# Minibinder swaps against RNA 2',3'-cyclic phosphodiesterase

The target is RNA 2',3'-cyclic phosphodiesterase from Pseudomonadaceae.

Target sequence: MRDDTLRLFFALPCPPESAAAICAWRDALALGGRALAAEHLHLTLVFLGQQPRARLDELRRLAAGIEAAPFVLHLDRLDAGRHGLLWLAPSAPPAALERLAAQLRERLQAAGVDCDGRPLHPHLSLLRHAAARPAEAHPDFAWPVEAFALYASLPTPRGVRYRELGRWPLRASLQPPRHAAPP

Starting binder: QQELKQLLFQVFRDYNANNPDAFKEALQELKRRARGGNRAIREAVEQLEDADYDDPDAFDAAFEDLYELLQ

Predicted starting complex, target first:
């Protein structure tokens, strides 16, 4: 088989209710361009790049060992970049978000997995090739973060799609686990 | 253009932080082969070349734009 690697990343999947609210708000701005589908809204924690398929079981075990409490992420800033990209960002990222990303990177490094070492820049991409930016957009979304997931980024006839390869609930351990890492 | 689509998928695979030389080579070959294409294709290849490689969402967006033109 020629496809012995996958392009992987860990991310926060946007909950369906939050994704629907964000998509409705974005679409009401009528900025043109190409909107991301609600099921593709996410916030990347760690980009892994191309990884061998054989490493998947190790990455799943690593993810299952993560201990982090749930938190609320407030997306209250609309930013723009090159190529008409628009995204939401938190003006005050929770420390819990940064600790989750750092814990993932530390465990990946300890397992010898090369990954992006840059500081986390939390953002949720909304659309690309926007014709304009709204001058006075004031987003205010509360995202209850209760899980993180592992995704493969796959080229398909319909463009890039994300396949979920695992999902783990966030919970802080108050005592040693009696079974495998929290679900 | 089936050849351009194959090169685009090679660029996508080589877009790995651990293999920047292969990525650069694949992107240069795609750009060279796209010179004979229409303006929209050439512009989409330039957008892919200019994408922020440290932002995977930006790269994926540029990939999707070019992929649609090659359908």
């Amino acid at each position: 088989m020629r496809d012995d690697t996958l392009r992987l990343f860990f991310a926060l999947p946007c909950p369906p209710e939050s994704a629907a609210a964000i998509c409705a708000w974005r679409d009401a701005l009528a900025l043109g361009g190409r909107a991301l589908a609600a099921e593709h809204l996410h916030l990347t924690l760690v980009f892994l790049g191309q990884q061998p398929r054989a490493r998947l079981d190790e990455l799943r075990r690593l993810a299952a060992g993560i201990e982090a409490a749930p938190f609320v992420l407030h997306l209250d800033r609309l930013d723009a970049g090159r190529h008409g990209l628009l995204w939401l960002a938190p003006s005050a990222p929770p420390a819990a978000l940064e600790r989750l990303a750092a814990q993932l990177r530390e465990r990946l490094q300890a397992a010898g997995v090369d990954c992006d070492g840059r500081p986390l820049h939390p953002h949720l991409s909304l659309l690309r090739h926007a014709a304009a930016r709204p001058a006075e957009a004031h987003p205010d979304f509360a995202w209850p973060v209760e899980a993180f997931a592992l995704y493969a980024s796959l080229p398909t006839p319909r463009g890039v799609r994300y396949r979920e390869l695992g999902r783990w609930p966030l919970r802080a351990s108050l005592q040693p686990p009696r079974h495998a890492a929290p679900p | 253009q089936q050849e351009l689509k194959q090169l685009l998928f090679q660029v996508f695979r080589d877009y790995n932080a651990n293999n920047p030389d292969a990525f650069k080579e694949a992107l240069q070959e795609l750009k060279r082969r796209a010179r004979g294409g229409n303006r929209a294709i050439r512009e989409a290849v330039e957008q892919l070349e200019d994408a922020d490689y440290d932002d995977p969402d930006a790269f994926d967006a540029a990939f999707e734009d070019l992929y649609e033109l090659l359908q």

All structures and all gains or losses in binding are computed predictions, untested by experiment.

## The binder's first loop and helix positions 57 and 20

N18F, in a binder loop, gives a predicted gain over the start and becomes the working design. The starting binder cannot be placed reliably on the target, whereas the new ring lies against target L48, C115 and D116. Replacing a small polar amide with a broad nonpolar surface probably gives the loop an anchor.

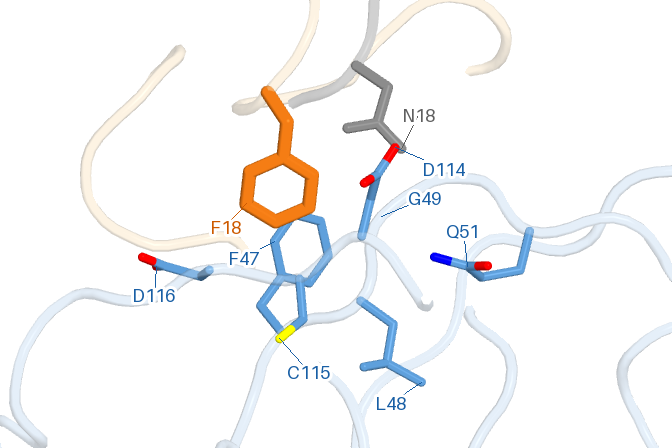
N18F, with the old side chain in gray, the new one in orange and target residues, including L48, C115 and D116, in blue. Here and below, any dashes link polar atoms that lie close in one sampled model; the discussion ignores those that don't recur across predictions.

D57E, in helix 4, is expected to hurt. Binder D57 hydrogen bonds to target Y162 in the working design, but with glutamate the binder's placement becomes uncertain. The charge is unchanged, which suggests that the extra methylene puts the carboxylate in a less useful position.

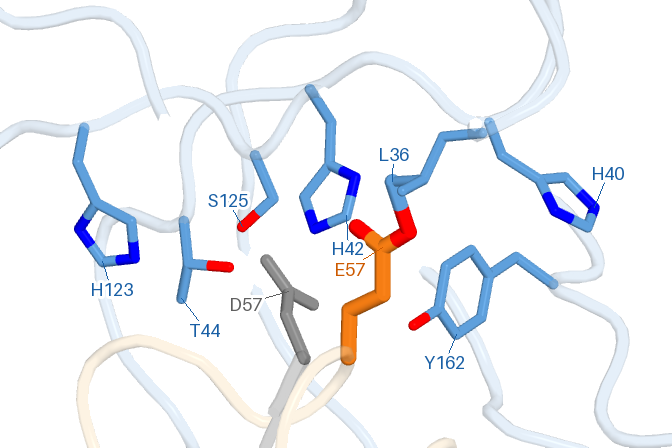
D57E among target residues including H42, H123, S125 and Y162.

P20K, in helix 2, brings a predicted loss. Binder P20 has no consistent contact with the target, yet the lysine design lacks a well-defined binding position. Contacts do not explain this, though the rigid proline may help shape the chain just after binder F18.

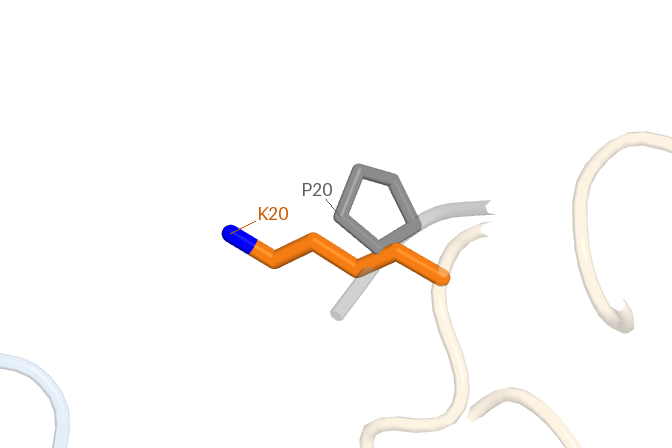
P20K overlaid on the earlier design's pose, with no target residue near enough to draw.

## Around target H83 and H123

Q47K+A61L+F63L, spanning helices 3 and 4, produces a large predicted loss. Beforehand, binder Q47 hydrogen bonds to target H83, binder A61 touches target R128, and binder F63 rests against target P155 and V160. Afterward, no dependable complex emerges. A positive charge near this arginine-rich surface or an altered nonpolar fit could be responsible, but the swaps cannot be judged separately.

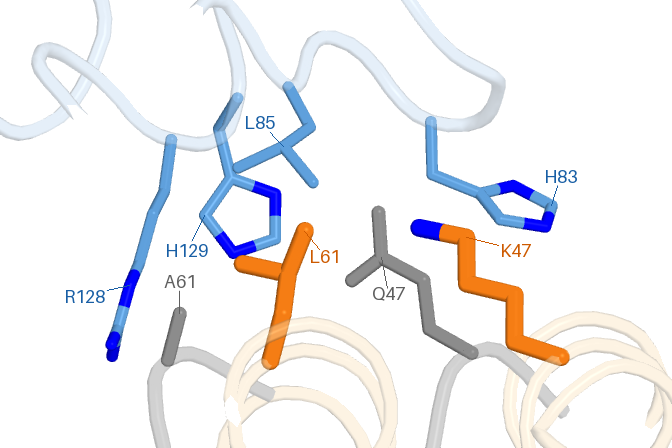
A61L and Q47K with target H83, L85, R128 and H129.

Q47S is expected to hurt. Like glutamine, serine touches and hydrogen bonds to target H83, but contacts shift elsewhere. Binder F12 leaves target S153 and V160, binder N16 replaces binder Y15 against target R7, and the backbone of binder D50 bonds to target R82. The shorter side chain may seat the binder differently, although no single contact clearly accounts for the loss.

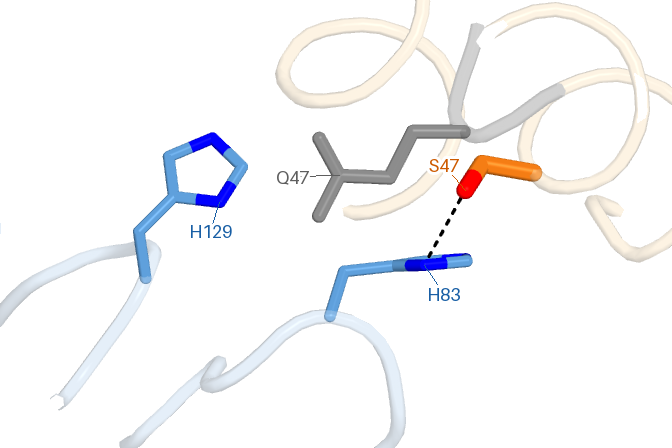
Q47S beside target H83 and H129.

For D55W, in the loop before helix 4, the result is a predicted loss. Aspartate hydrogen bonds to target H123, while tryptophan gives up that bond and lies against target W87, H121 and H123. The shifts at binder F12, Y15 and N16 largely recur, and binder Q71 reaches target P157. Added aromatic contact apparently does not make up for a small, well-placed polar group.

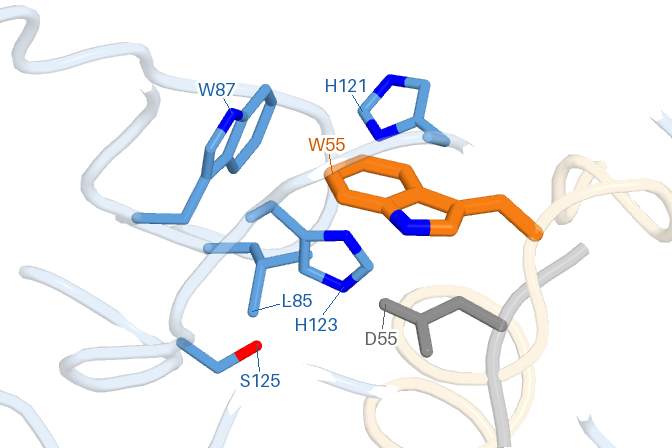
D55W with target residues including W87, H121 and H123.

## The binder's loops and helices 3 and 4

F18L+Y53A+E64Q, which alters two loops and helix 4, is expected to hurt. In the working design, binder F18 sits on the target's L48 patch and binder Y53 grazes target R118. Binder E64 forms salt bridges with target R34 and R128 and bonds to the backbone of target V160. With both rings and the charge removed, the binding position is unresolved, and any of the swaps could contribute.

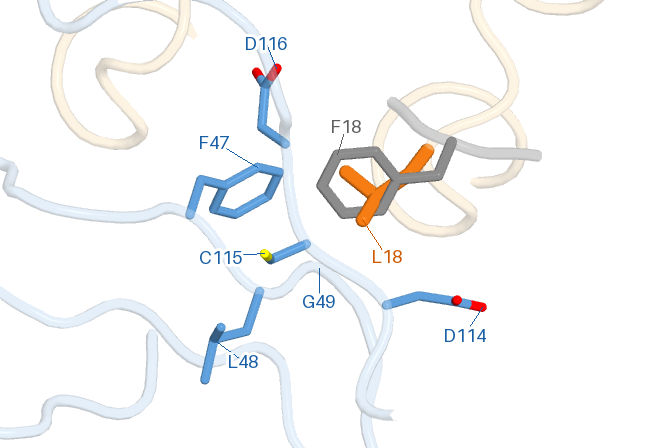
F18L with target residues including F47, L48, C115 and D116.

F59N, in helix 4, causes a large predicted loss. Binder F59 only brushes target R7, so direct contact hardly explains why the asparagine design cannot be placed reliably. The ring may instead support the binder's own fold, a role that polar asparagine, a poor helix former, would struggle to fill.

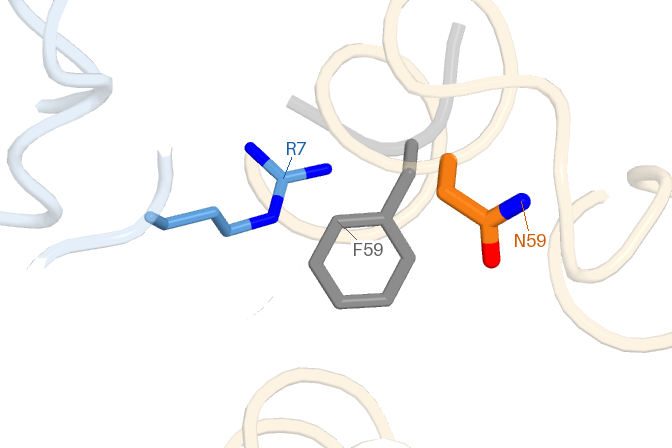
F59N beside target R7.

Q47E gives a predicted loss. Glutamine hydrogen bonds to target H83, whereas the similarly sized glutamate leaves the whole arrangement uncertain. In this background, exchanging a neutral amide that can donate a hydrogen bond for a carboxylate may disturb that pairing.

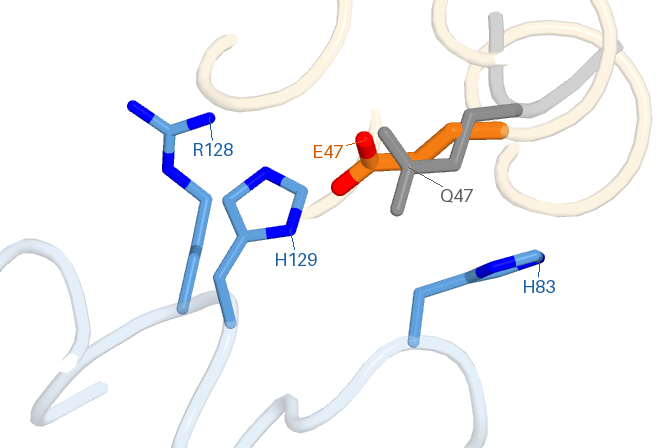
Q47E with target H83, R128 and H129.

Q47E+P56M+A61F yields a large predicted gain and, with N18F retained, becomes the working design. Binder E47 still touches target H83 but now hydrogen bonds to target H129. In helix 4, binder M56 keeps proline's contact with target F47 and also reaches target F9. Binder F61 meets target L36, L85 and S125 as well as R128, alanine's only partner. Elsewhere, binder N16 bonds to target R7 and the target Q50 backbone, while binder F12 and Y15 lose some contacts.

The larger nonpolar side chains plausibly fill space that proline and alanine leave open. Since Q47E alone is unfavorable, the gain seems to need at least one helix 4 swap, but individual shares are unknown.

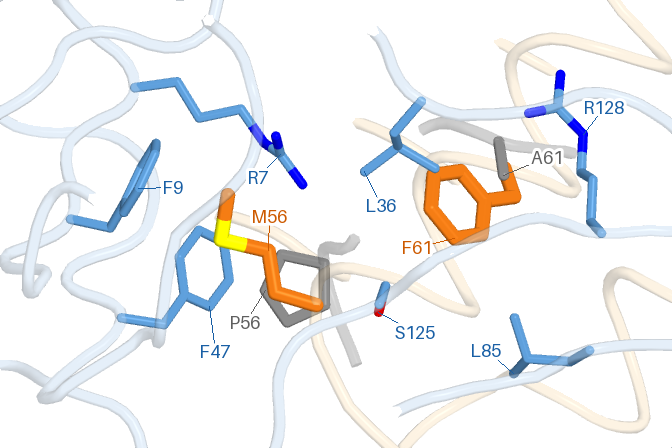
A61F and P56M among target residues including F9, L36, F47, L85 and R128.

## Around target R7, R34 and H129

F12N, in helix 1, is expected to hurt greatly. Phenylalanine lies against target R7 and P155, while asparagine holds no lasting contact. Binder F63, E64 and Y67 also lose their packing against target P155, R34 and T156, respectively. The ring therefore seems both to cover the target and to help seat helix 4.

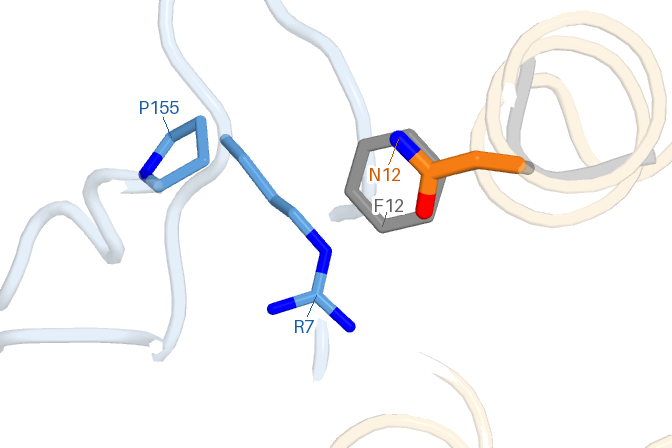
F12N with target R7 and P155.

Shortening a helix 4 acid through E64D leads to a predicted loss. Glutamate forms salt bridges with target R34 and R128. Aspartate loses them, staying against target G159 and bonding to the backbone of target V160. Negative charge appears most useful here when the side chain is long enough to reach the arginines.

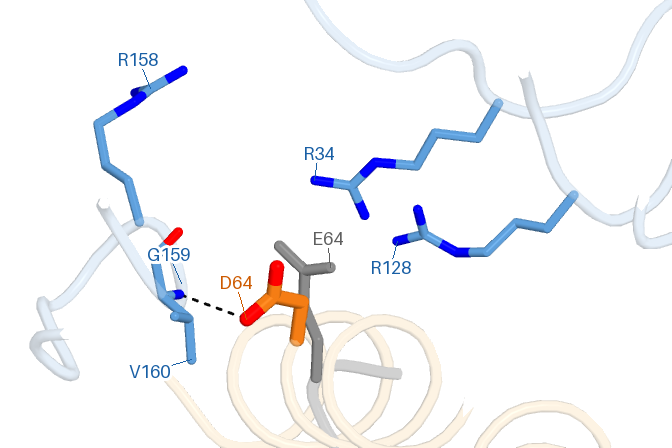
E64D with target residues including R34, R128, G159 and V160.

E47V leaves predicted binding about the same and is not carried forward. Valine keeps the contact with target H83 but loses the contact and hydrogen bond with target H129. That bond probably adds little in the working design.

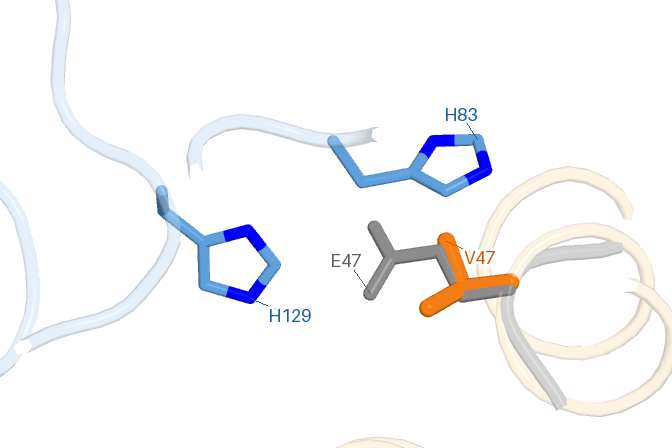
E47V beside target H83 and H129.

## Binder position 14 and the stretch from helix 3 into helix 4

D55Q+F59R+F63V results in a large predicted loss. Binder Q55 touches target H123 without aspartate's hydrogen bond, and binder V63 no longer reaches target P155. Binder R59, like phenylalanine, only skims target R7, but brings a like charge near it. New contacts from binder D54, M56 and D60 to target R118, R7 and V160, respectively, evidently do not compensate. The missing bond, the lost rings and the shift in charge are all possible causes.

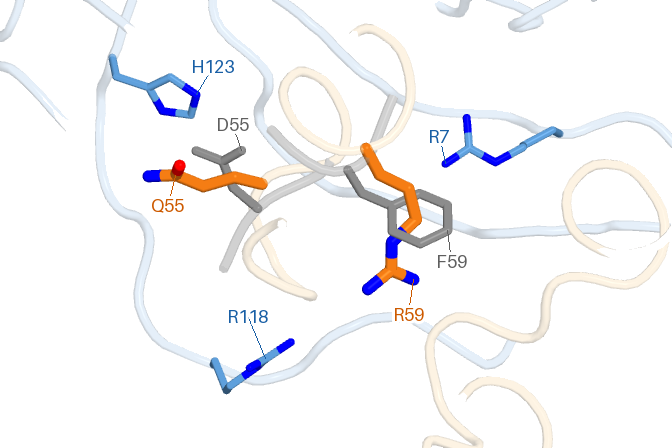
D55Q and F59R with target R7, R118 and H123.

With D14Q+D50E+D54Y, no appreciable change is predicted, and the working design stays. Binder position 14, in helix 1, has no persistent target partner with either residue. In helix 3, binder E50 preserves aspartate's salt bridge to target R82 and hydrogen bond to target H83. Binder loop position 54 bonds to target R118 through its backbone, so tyrosine keeps that link while adding some packing. These preserved polar interactions may explain the tolerance.

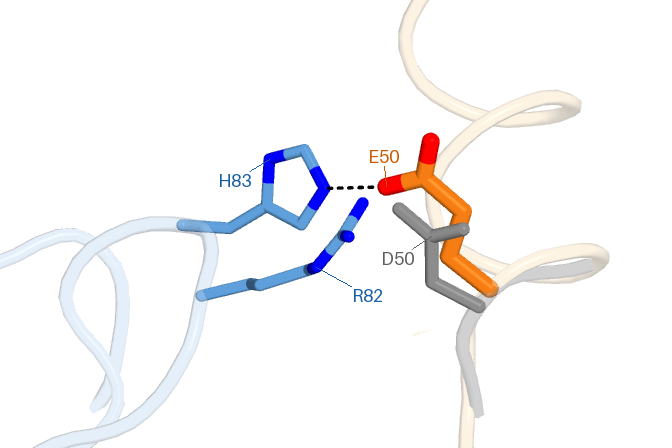
D50E beside target R82 and H83.

F61W, in helix 4, is expected to hurt substantially. Tryptophan retains phenylalanine's contacts with target L36, L85, S125 and R128 and adds target L127, while binder D60 gains contact with target V160. However, binder D50, F63 and E64 lose packing against target R82, P155 and R34, respectively. The bulkier ring may overfill its site and push other parts of the binder out of place.

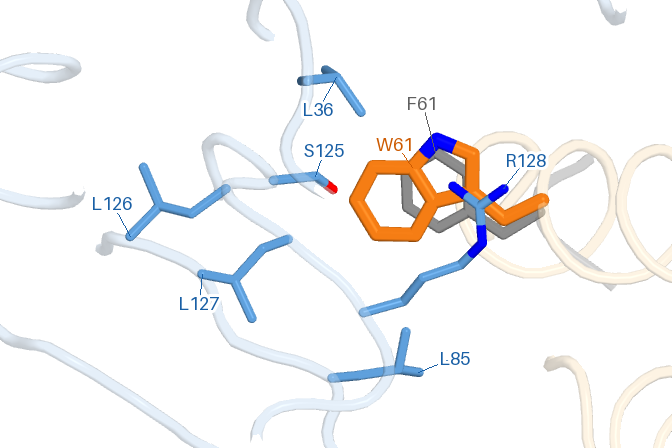
F61W among target residues including L36, L85, L127 and R128.

## The whole interface

The best design overall carries N18F+Q47E+P56M+A61F. It shows a large predicted gain over the start, and its interface is modelled with confidence.

Final binder: QQELKQLLFQVFRDYNAFNPDAFKEALQELKRRARGGNRAIREAVEELEDADYDDMDAFDFAFEDLYELLQ

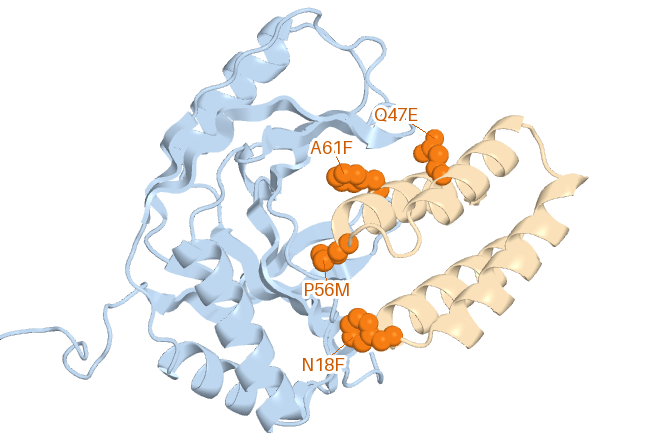
The final complex, with the target in pale blue, the binder in pale orange and the side chains changed from the start as orange spheres.

The predictions favor a binder that sets well-sized nonpolar side chains among acidic ones. Binder F18 covers target F47 to G49 and D114 to D116, and binder F12 lies against target R7 and P155. On helix 4, binder M56 meets target F9 and F47, and binder F61 fits beside target L36 and L85, although these two are supported only as part of a combined swap. Binder F59 is also favored, perhaps for the fold, while the case for binder F63 against target P155 is less direct.

The target's arginines and histidines are best met by acids of suitable length. The predictions prefer aspartate at binder position 55, facing target H123, and at position 57, which bonds to target H42 and S125 in the final model. At binder position 64 they prefer the longer glutamate, which reaches target R34 and R128. Binder D50, D60, D65 and E68 add further salt bridges.

Binder position 47 accepts glutamate or valine once M56 and F61 are present, and positions 14, 50 and 54 tolerate the combination tried. The predictions argue against replacing the binder's rings at 12 or 59 with a small polar residue, putting lysine in place of P20, changing acid length at 57 or 64, and placing tryptophan at 55 or 61, even though it touches more of the target.